The binder covers a surface of Rhodococcus carboxymuconolactone decarboxylase that runs from an alanine-rich helical patch, past an aspartate and several arginines, to a loop rich in glycine and glutamate.

Target sequence: MLRLDLPDTDNLAAAAGALSPRIWDDLVAFNGAARTHARLSGREFEAARYRIALINDCNLCQSRRGAPGEEEGGAGIPESFYEAVTTWREDQSPFSERESLAIEFAERFALDHIALHDDEVFWDRLHASFSDPELVDLGLVIAGFIGGGRFHRVFGTDSVCMVDLSARNA

Starting design, a 67-residue minibinder with three helices: MTKFERIMAKIEKVKEEFYAGEDPSASARELQEAKEKLKNDKTGDGQWAFGEANAFLVSLALRLKAR

Structures and outcomes alike are computed rather than measured, with each effect read from a comparison of predicted interfaces. Every trial changes the incumbent, the best binder so far, and is judged against it.

Trial 1 changes Asp45 to His and Arg63 to Val, both in helix 3, and computed binding goes down sharply. Asp45 rests against target Glu70, while Arg63 lies over target Ala18 and Pro21 and forms a salt bridge with Asp25. Valine cannot keep that bridge, but the variant cannot be placed reliably, and neither change can be singled out.

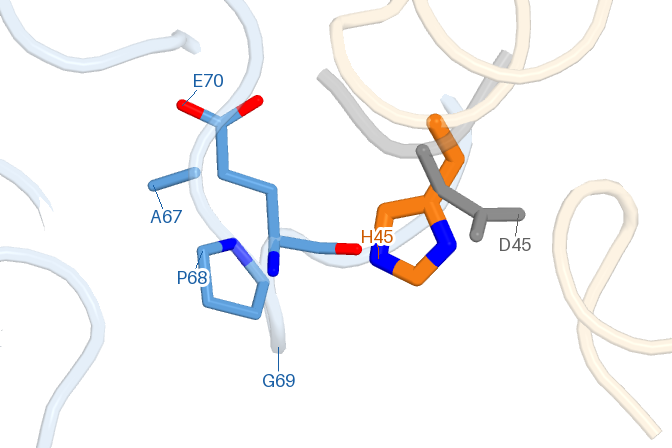
Asp45 to His near target Ala67, Pro68, Gly69 and Glu70, with the old side chain gray, the new one orange and the target blue. These views use one predicted model apiece and draw its polar contacts as dashes; the text goes by what most predictions agree on, which may be fewer bonds.

In trial 2, Gln47 to Lys in helix 3 is predicted to impair binding. Glutamine touches and hydrogen-bonds to target Asn169, whereas lysine finds no lasting partner. Its positive charge may sit poorly near target Arg65.

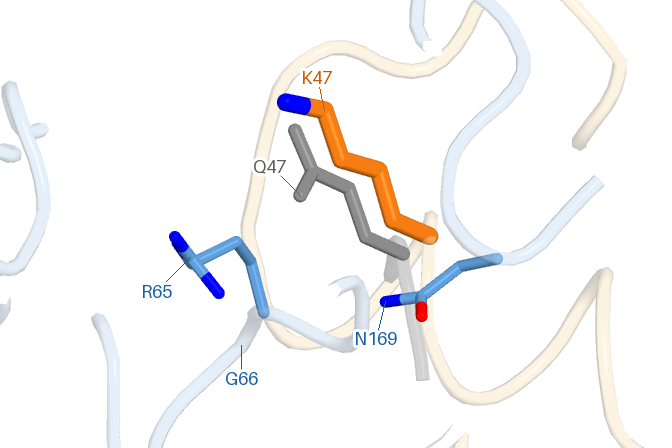
Gln47 to Lys beside target Arg65, Gly66 and Asn169.

Trial 3 pairs Lys15 to His with Val58 to Asn and gives a far poorer predicted binder. Lys15, in helix 1, meets target Asp25; Val58, in helix 3, covers target Asn11 and Ala14. No dependable arrangement emerges for the variant, so the lost charge and lost hydrophobic surface are both only suspects.

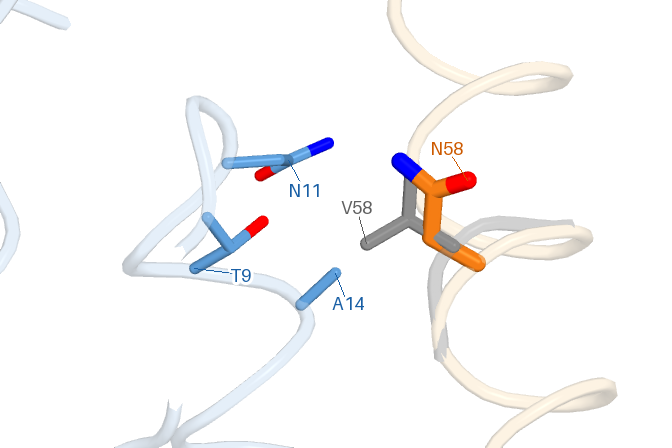
Val58 to Asn beside target Thr9, Asn11 and Ala14.

With Glu5 to His in trial 4, computed binding goes down. The helix 1 glutamate leans on target Thr36, which histidine only grazes, and binder Gln47 stops packing against target Asn169. The ring may reach Thr36 less easily than a flexible chain.

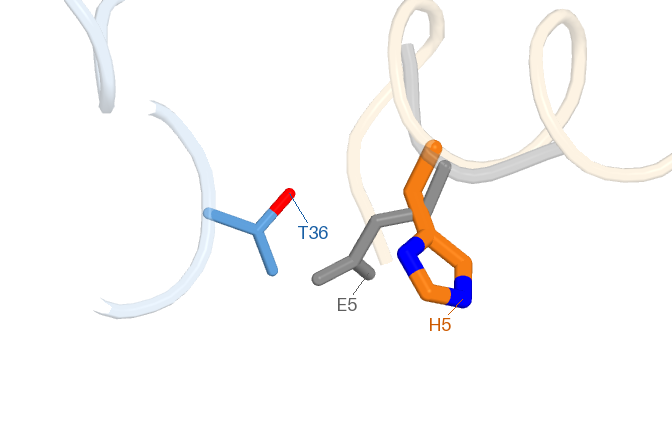
Glu5 to His next to target Thr36.

Trial 5, Ser59 to Phe in helix 3, is predicted to diminish binding greatly. Serine sits against target Ala14, where a phenyl ring may be too bulky, although the modelled complex is too uncertain to show this.

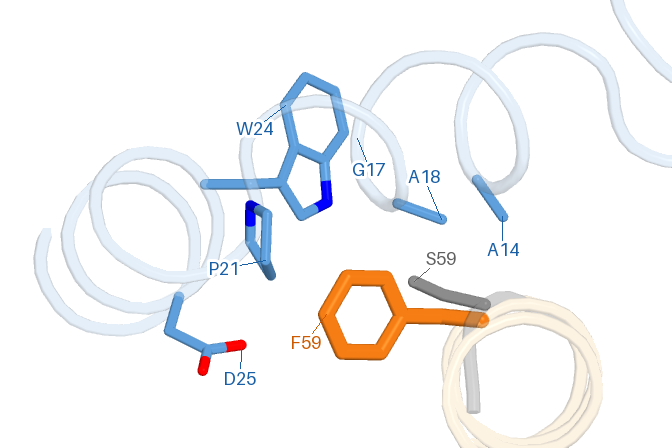
Ser59 to Phe facing target Ala14, Gly17, Ala18, Pro21, Trp24 and Asp25.

Trial 6 changes Glu5 to Gln, and computed binding is essentially unchanged, so the incumbent stays. Glutamine keeps the contact with target Thr36, suggesting that shape matters more here than charge. Binder Thr2 picks up target Glu71, while binder Gln47 loses its packing against target Asn169.

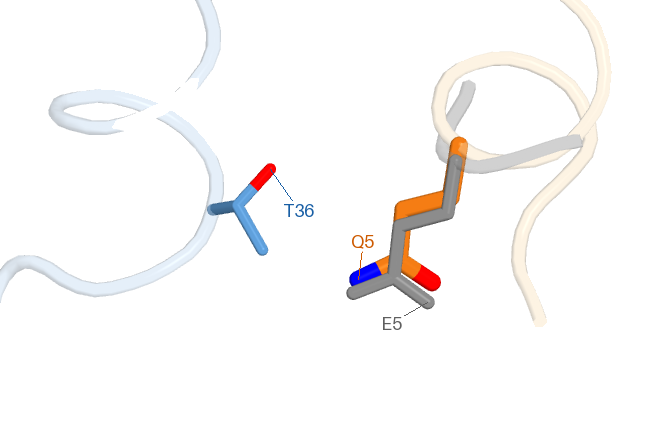
Glu5 to Gln next to target Thr36.

Gly44 to Gln and Arg63 to Ser, together in trial 7, make a much poorer predicted binder. Gly44, at the start of helix 3, only brushes target Arg35 and Gly66. Glutamine could crowd that spot, and serine cannot replace the salt bridge to target Asp25, but without a reliable placement the cause stays open.

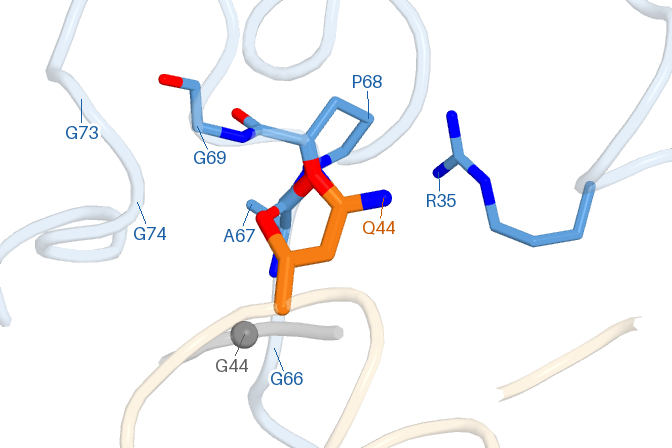
Gly44 to Gln near target Arg35 and Gly66 through Gly69.

In trial 8, Ser59 to Thr is predicted to impair binding. Threonine still touches target Ala14 and adds hydrogen bonds to the backbone of Ala14 and Ala18, while binder Gln47 loses its packing against target Asn169. These contacts do not clearly explain the drop; perhaps even an extra methyl is awkward here.

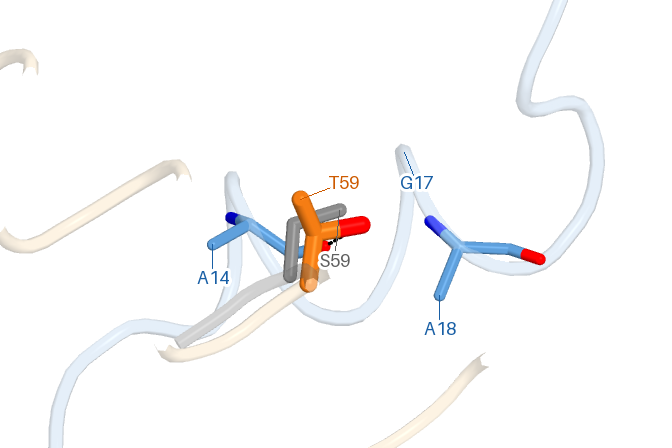
Ser59 to Thr facing target Ala14, Gly17 and Ala18.

Trial 9 changes Trp48 to Arg in helix 3, and computed binding goes down. The indole lies against target Arg35, Arg64 and Arg65, a favorable setting for an aromatic ring. Arginine instead hydrogen-bonds to target Thr36 with the binder docked differently, plausibly because the basic cluster repels it.

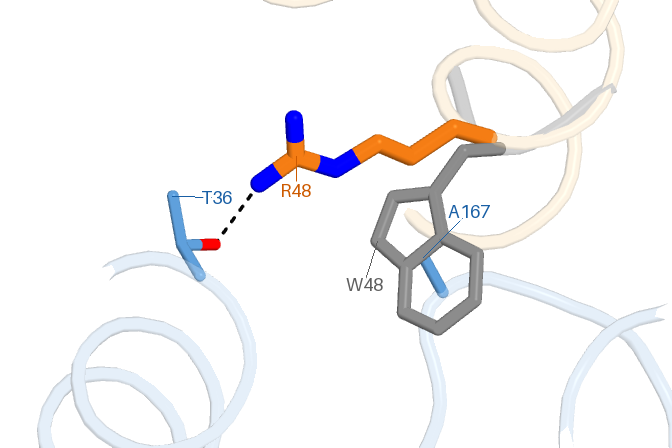
Trp48 to Arg near target Thr36 and Ala167, with the old binder laid onto the new pose.

Trial 10 combines Phe4 to Tyr with Val58 to Ala and is predicted to diminish binding. In helix 1, tyrosine keeps the ring's contacts with target Gly32 and Arg35; alanine holds target Asn11 but gives up Ala14. Binder Glu5, Gln47 and Trp48 also lose packing against target Thr36, Asn169 and Arg65, respectively. Either change could be responsible.

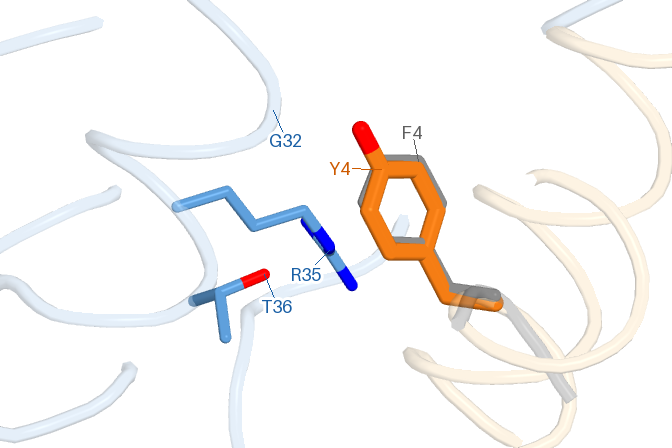
Phe4 to Tyr beside target Gly32, Arg35 and Thr36.

Trp48 to Gln, in trial 11, yields a poorer predicted binder. Among the target arginines, glutamine retains only Arg35. Binder Tyr19 also loses its hydrogen bond to the target Arg22 backbone, and binder Gln47 its packing against target Asn169. Since a neutral replacement also costs, the broad ring itself probably matters.

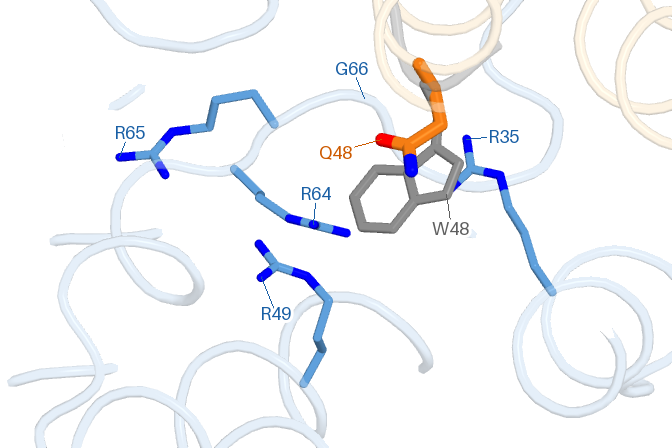
Trp48 to Gln among target Arg35, Arg49, Arg64, Arg65 and Gly66.

Trial 12 changes Gly51 to Tyr in helix 3, and computed binding goes up. Glycine only skims target Asn169 and Ala170, whereas tyrosine lies against target Arg64. Binder Trp48 trades packing against target Arg65 for hydrogen bonds to the backbone of Arg65 and Gly66, and binder Glu52 loses its salt bridge to Arg64. The new contacts apparently outweigh those losses, and Tyr51 is carried forward.

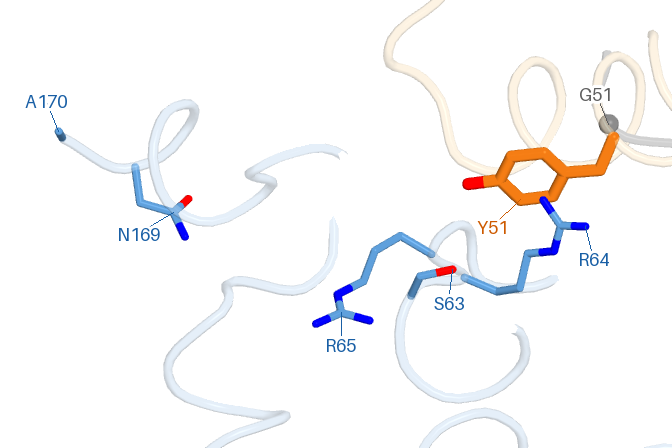
Gly51 to Tyr near target Ser63, Arg64, Arg65, Asn169 and Ala170.

In trial 13, Thr43 to Ser, in the loop before helix 3, is predicted to improve binding. Threonine touches target Glu72, while serine has no consistent partner. The benefit may be indirect, since target Arg35 gains a hydrogen bond with the backbone of binder Gly44 and a salt bridge with binder Asp45. Ser43 joins the incumbent.

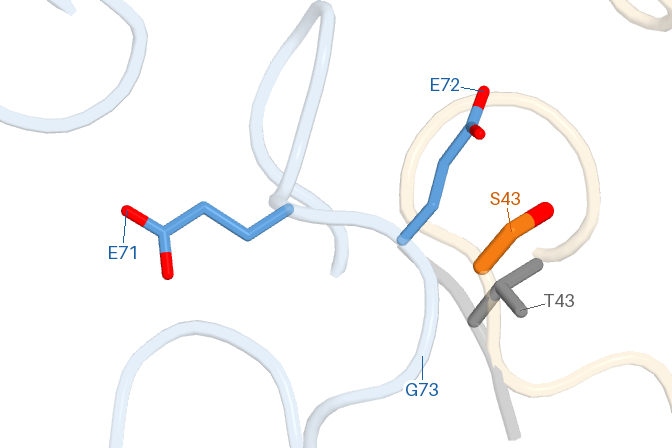
Thr43 to Ser beside target Glu71, Glu72 and Gly73.

Trial 14, Lys15 to Tyr, gives a poorer predicted binder. Both side chains touch target Asp25, so contacts alone do not explain it. Lysine's positive charge may simply suit the carboxylate better.

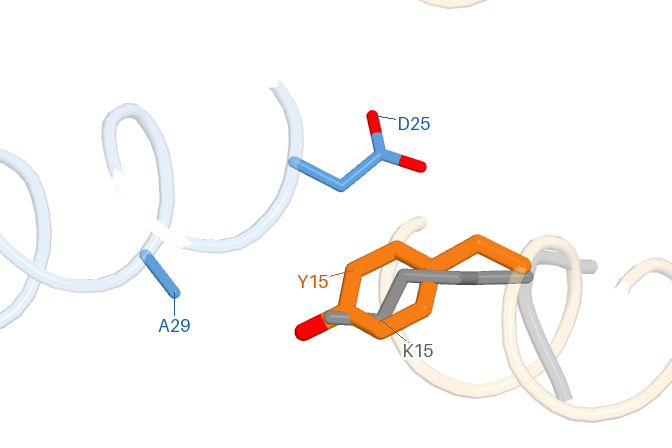
Lys15 to Tyr near target Asp25 and Ala29.

Trial 15 applies Ser59 to Phe to the current incumbent, and computed binding goes down steeply. The ring leaves target Ala14 for Gly17, Ala18, Pro21 and Trp24. Meanwhile binder Tyr19 loses its hydrogen bonds to the target backbone, and binder Arg63 its salt bridge to target Asp25. The added bulk seems to pry these neighbors away.

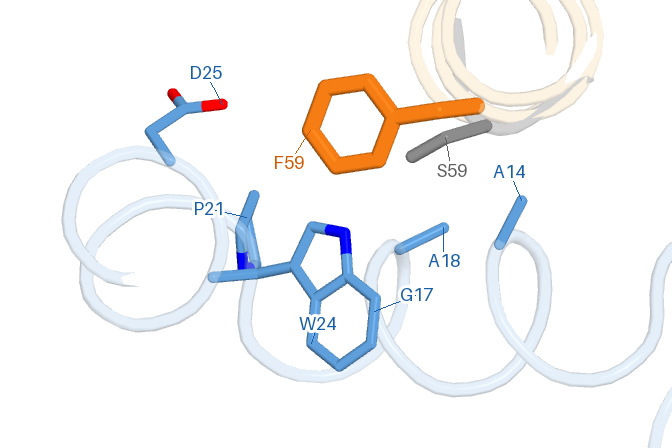
Ser59 to Phe among target Ala14, Gly17, Ala18, Pro21, Trp24 and Asp25.

In trial 16, Tyr19 to Ala in helix 1 is predicted to impair binding. Tyrosine rests on target Pro21 and Arg22 and hydrogen-bonds to their backbone and to Asp25. Alanine keeps none of this, which likely explains the decline. Elsewhere, binder Ser43 touches target Glu72, and binder Asp41 brings a like charge near it.

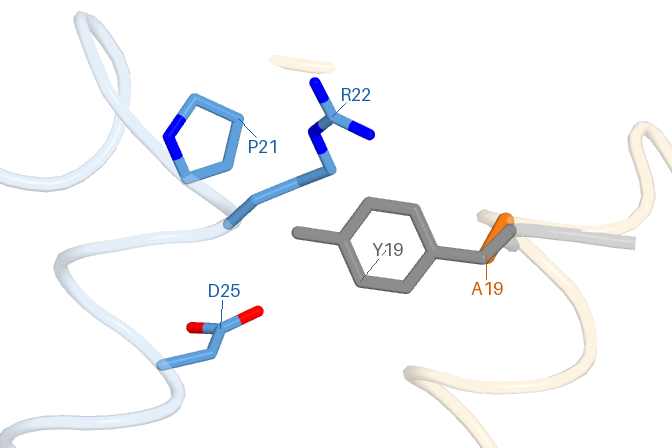
Tyr19 to Ala beside target Pro21, Arg22 and Asp25.

Trial 17 revisits Trp48 to Arg, now alongside Ser43 and Tyr51, and produces a far poorer predicted binder. Arginine forms a salt bridge with target Glu71, but presses a like charge against Arg35 and abandons the indole's contacts with Arg64, Arg65 and Gly66. The binder shifts, again suggesting repulsion. Its Tyr51 and Ser59 gain hydrogen bonds, while its Phe4 and Glu5 come off target Gly32, Arg35 and Thr36.

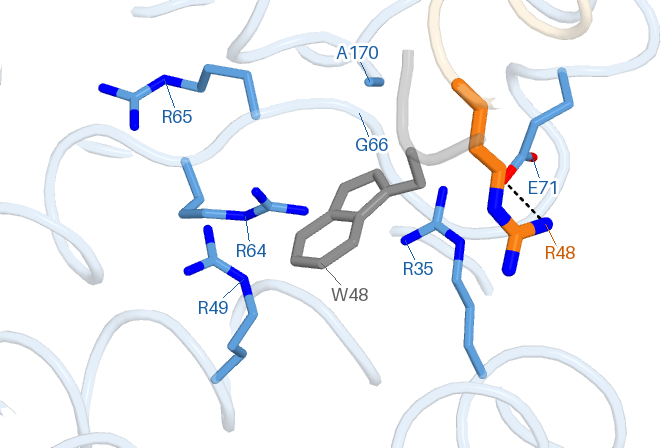
Trp48 to Arg among target Arg35, Arg49, Arg64, Arg65, Gly66 and Glu71.

Trial 18 combines Ala26 to Glu with Ala55 to Asp and is predicted to boost binding. Position 26, in helix 2, has no steady target partner either way. In helix 3, Ala55 only grazes target Asn11 and Ala14, whereas aspartate hydrogen-bonds to Asn11 and forms a salt bridge with Arg64. That makes Asp55 the likelier contributor, though it is not tested alone. Binder Lys3 also pairs with target Glu72, which binder Asp41 approaches, and binder Trp48 swaps its hydrogen bonds to the target backbone for packing against Arg65. Both changes are kept.

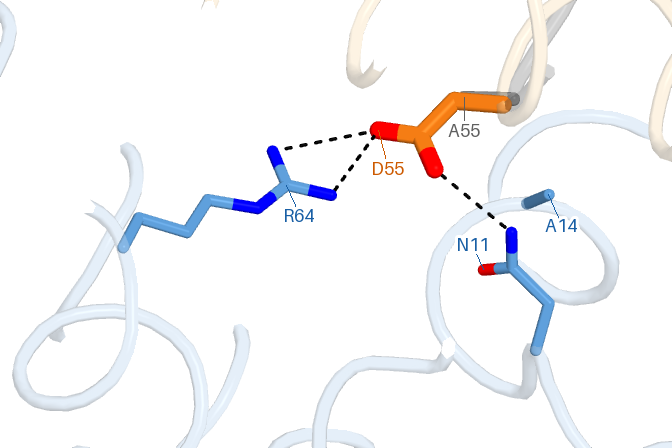
Ala55 to Asp near target Asn11, Ala14 and Arg64.

The best design overall carries Ala26 to Glu, Thr43 to Ser, Gly51 to Tyr and Ala55 to Asp, and is a far better predicted binder than the start.

Final sequence: MTKFERIMAKIEKVKEEFYAGEDPSESARELQEAKEKLKNDKSGDGQWAFYEANDFLVSLALRLKAR

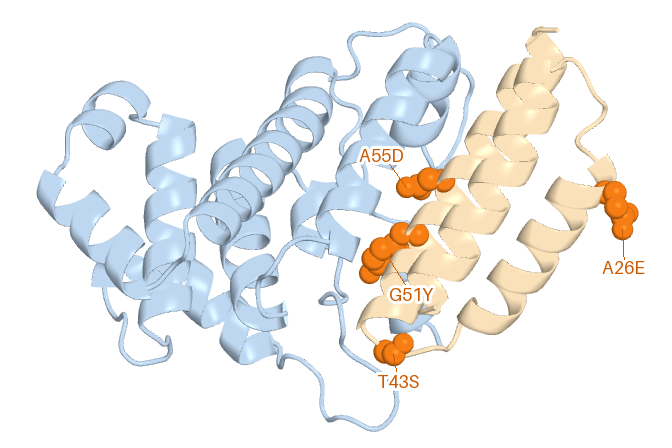
The final complex, with the target pale blue, the binder pale orange and the side chains that differ from the start as orange spheres.

The predictions favor meeting this target's arginines with aromatic and acidic side chains: binder Trp48 among Arg35, Arg64 and Arg65, binder Tyr51 against Arg64, and probably binder Asp55 between Arg64 and Asn11. Around target Asp25, they favor the binder's Tyr19 for packing and hydrogen bonding, with positive Lys15 and probably Arg63, which is only ever changed in pairs.

Over the alanine-rich patch, the favored binder keeps a small Ser59 beside hydrophobic Val58 and the untested Leu62. It also retains Phe4 against target Gly32 and Arg35, accepts glutamate or glutamine at position 5, and prefers serine to threonine at 43. The predictions argue against enlarging binder position 59, placing positive charge at 47 or 48, and giving up the aromatic rings at 19 and 48.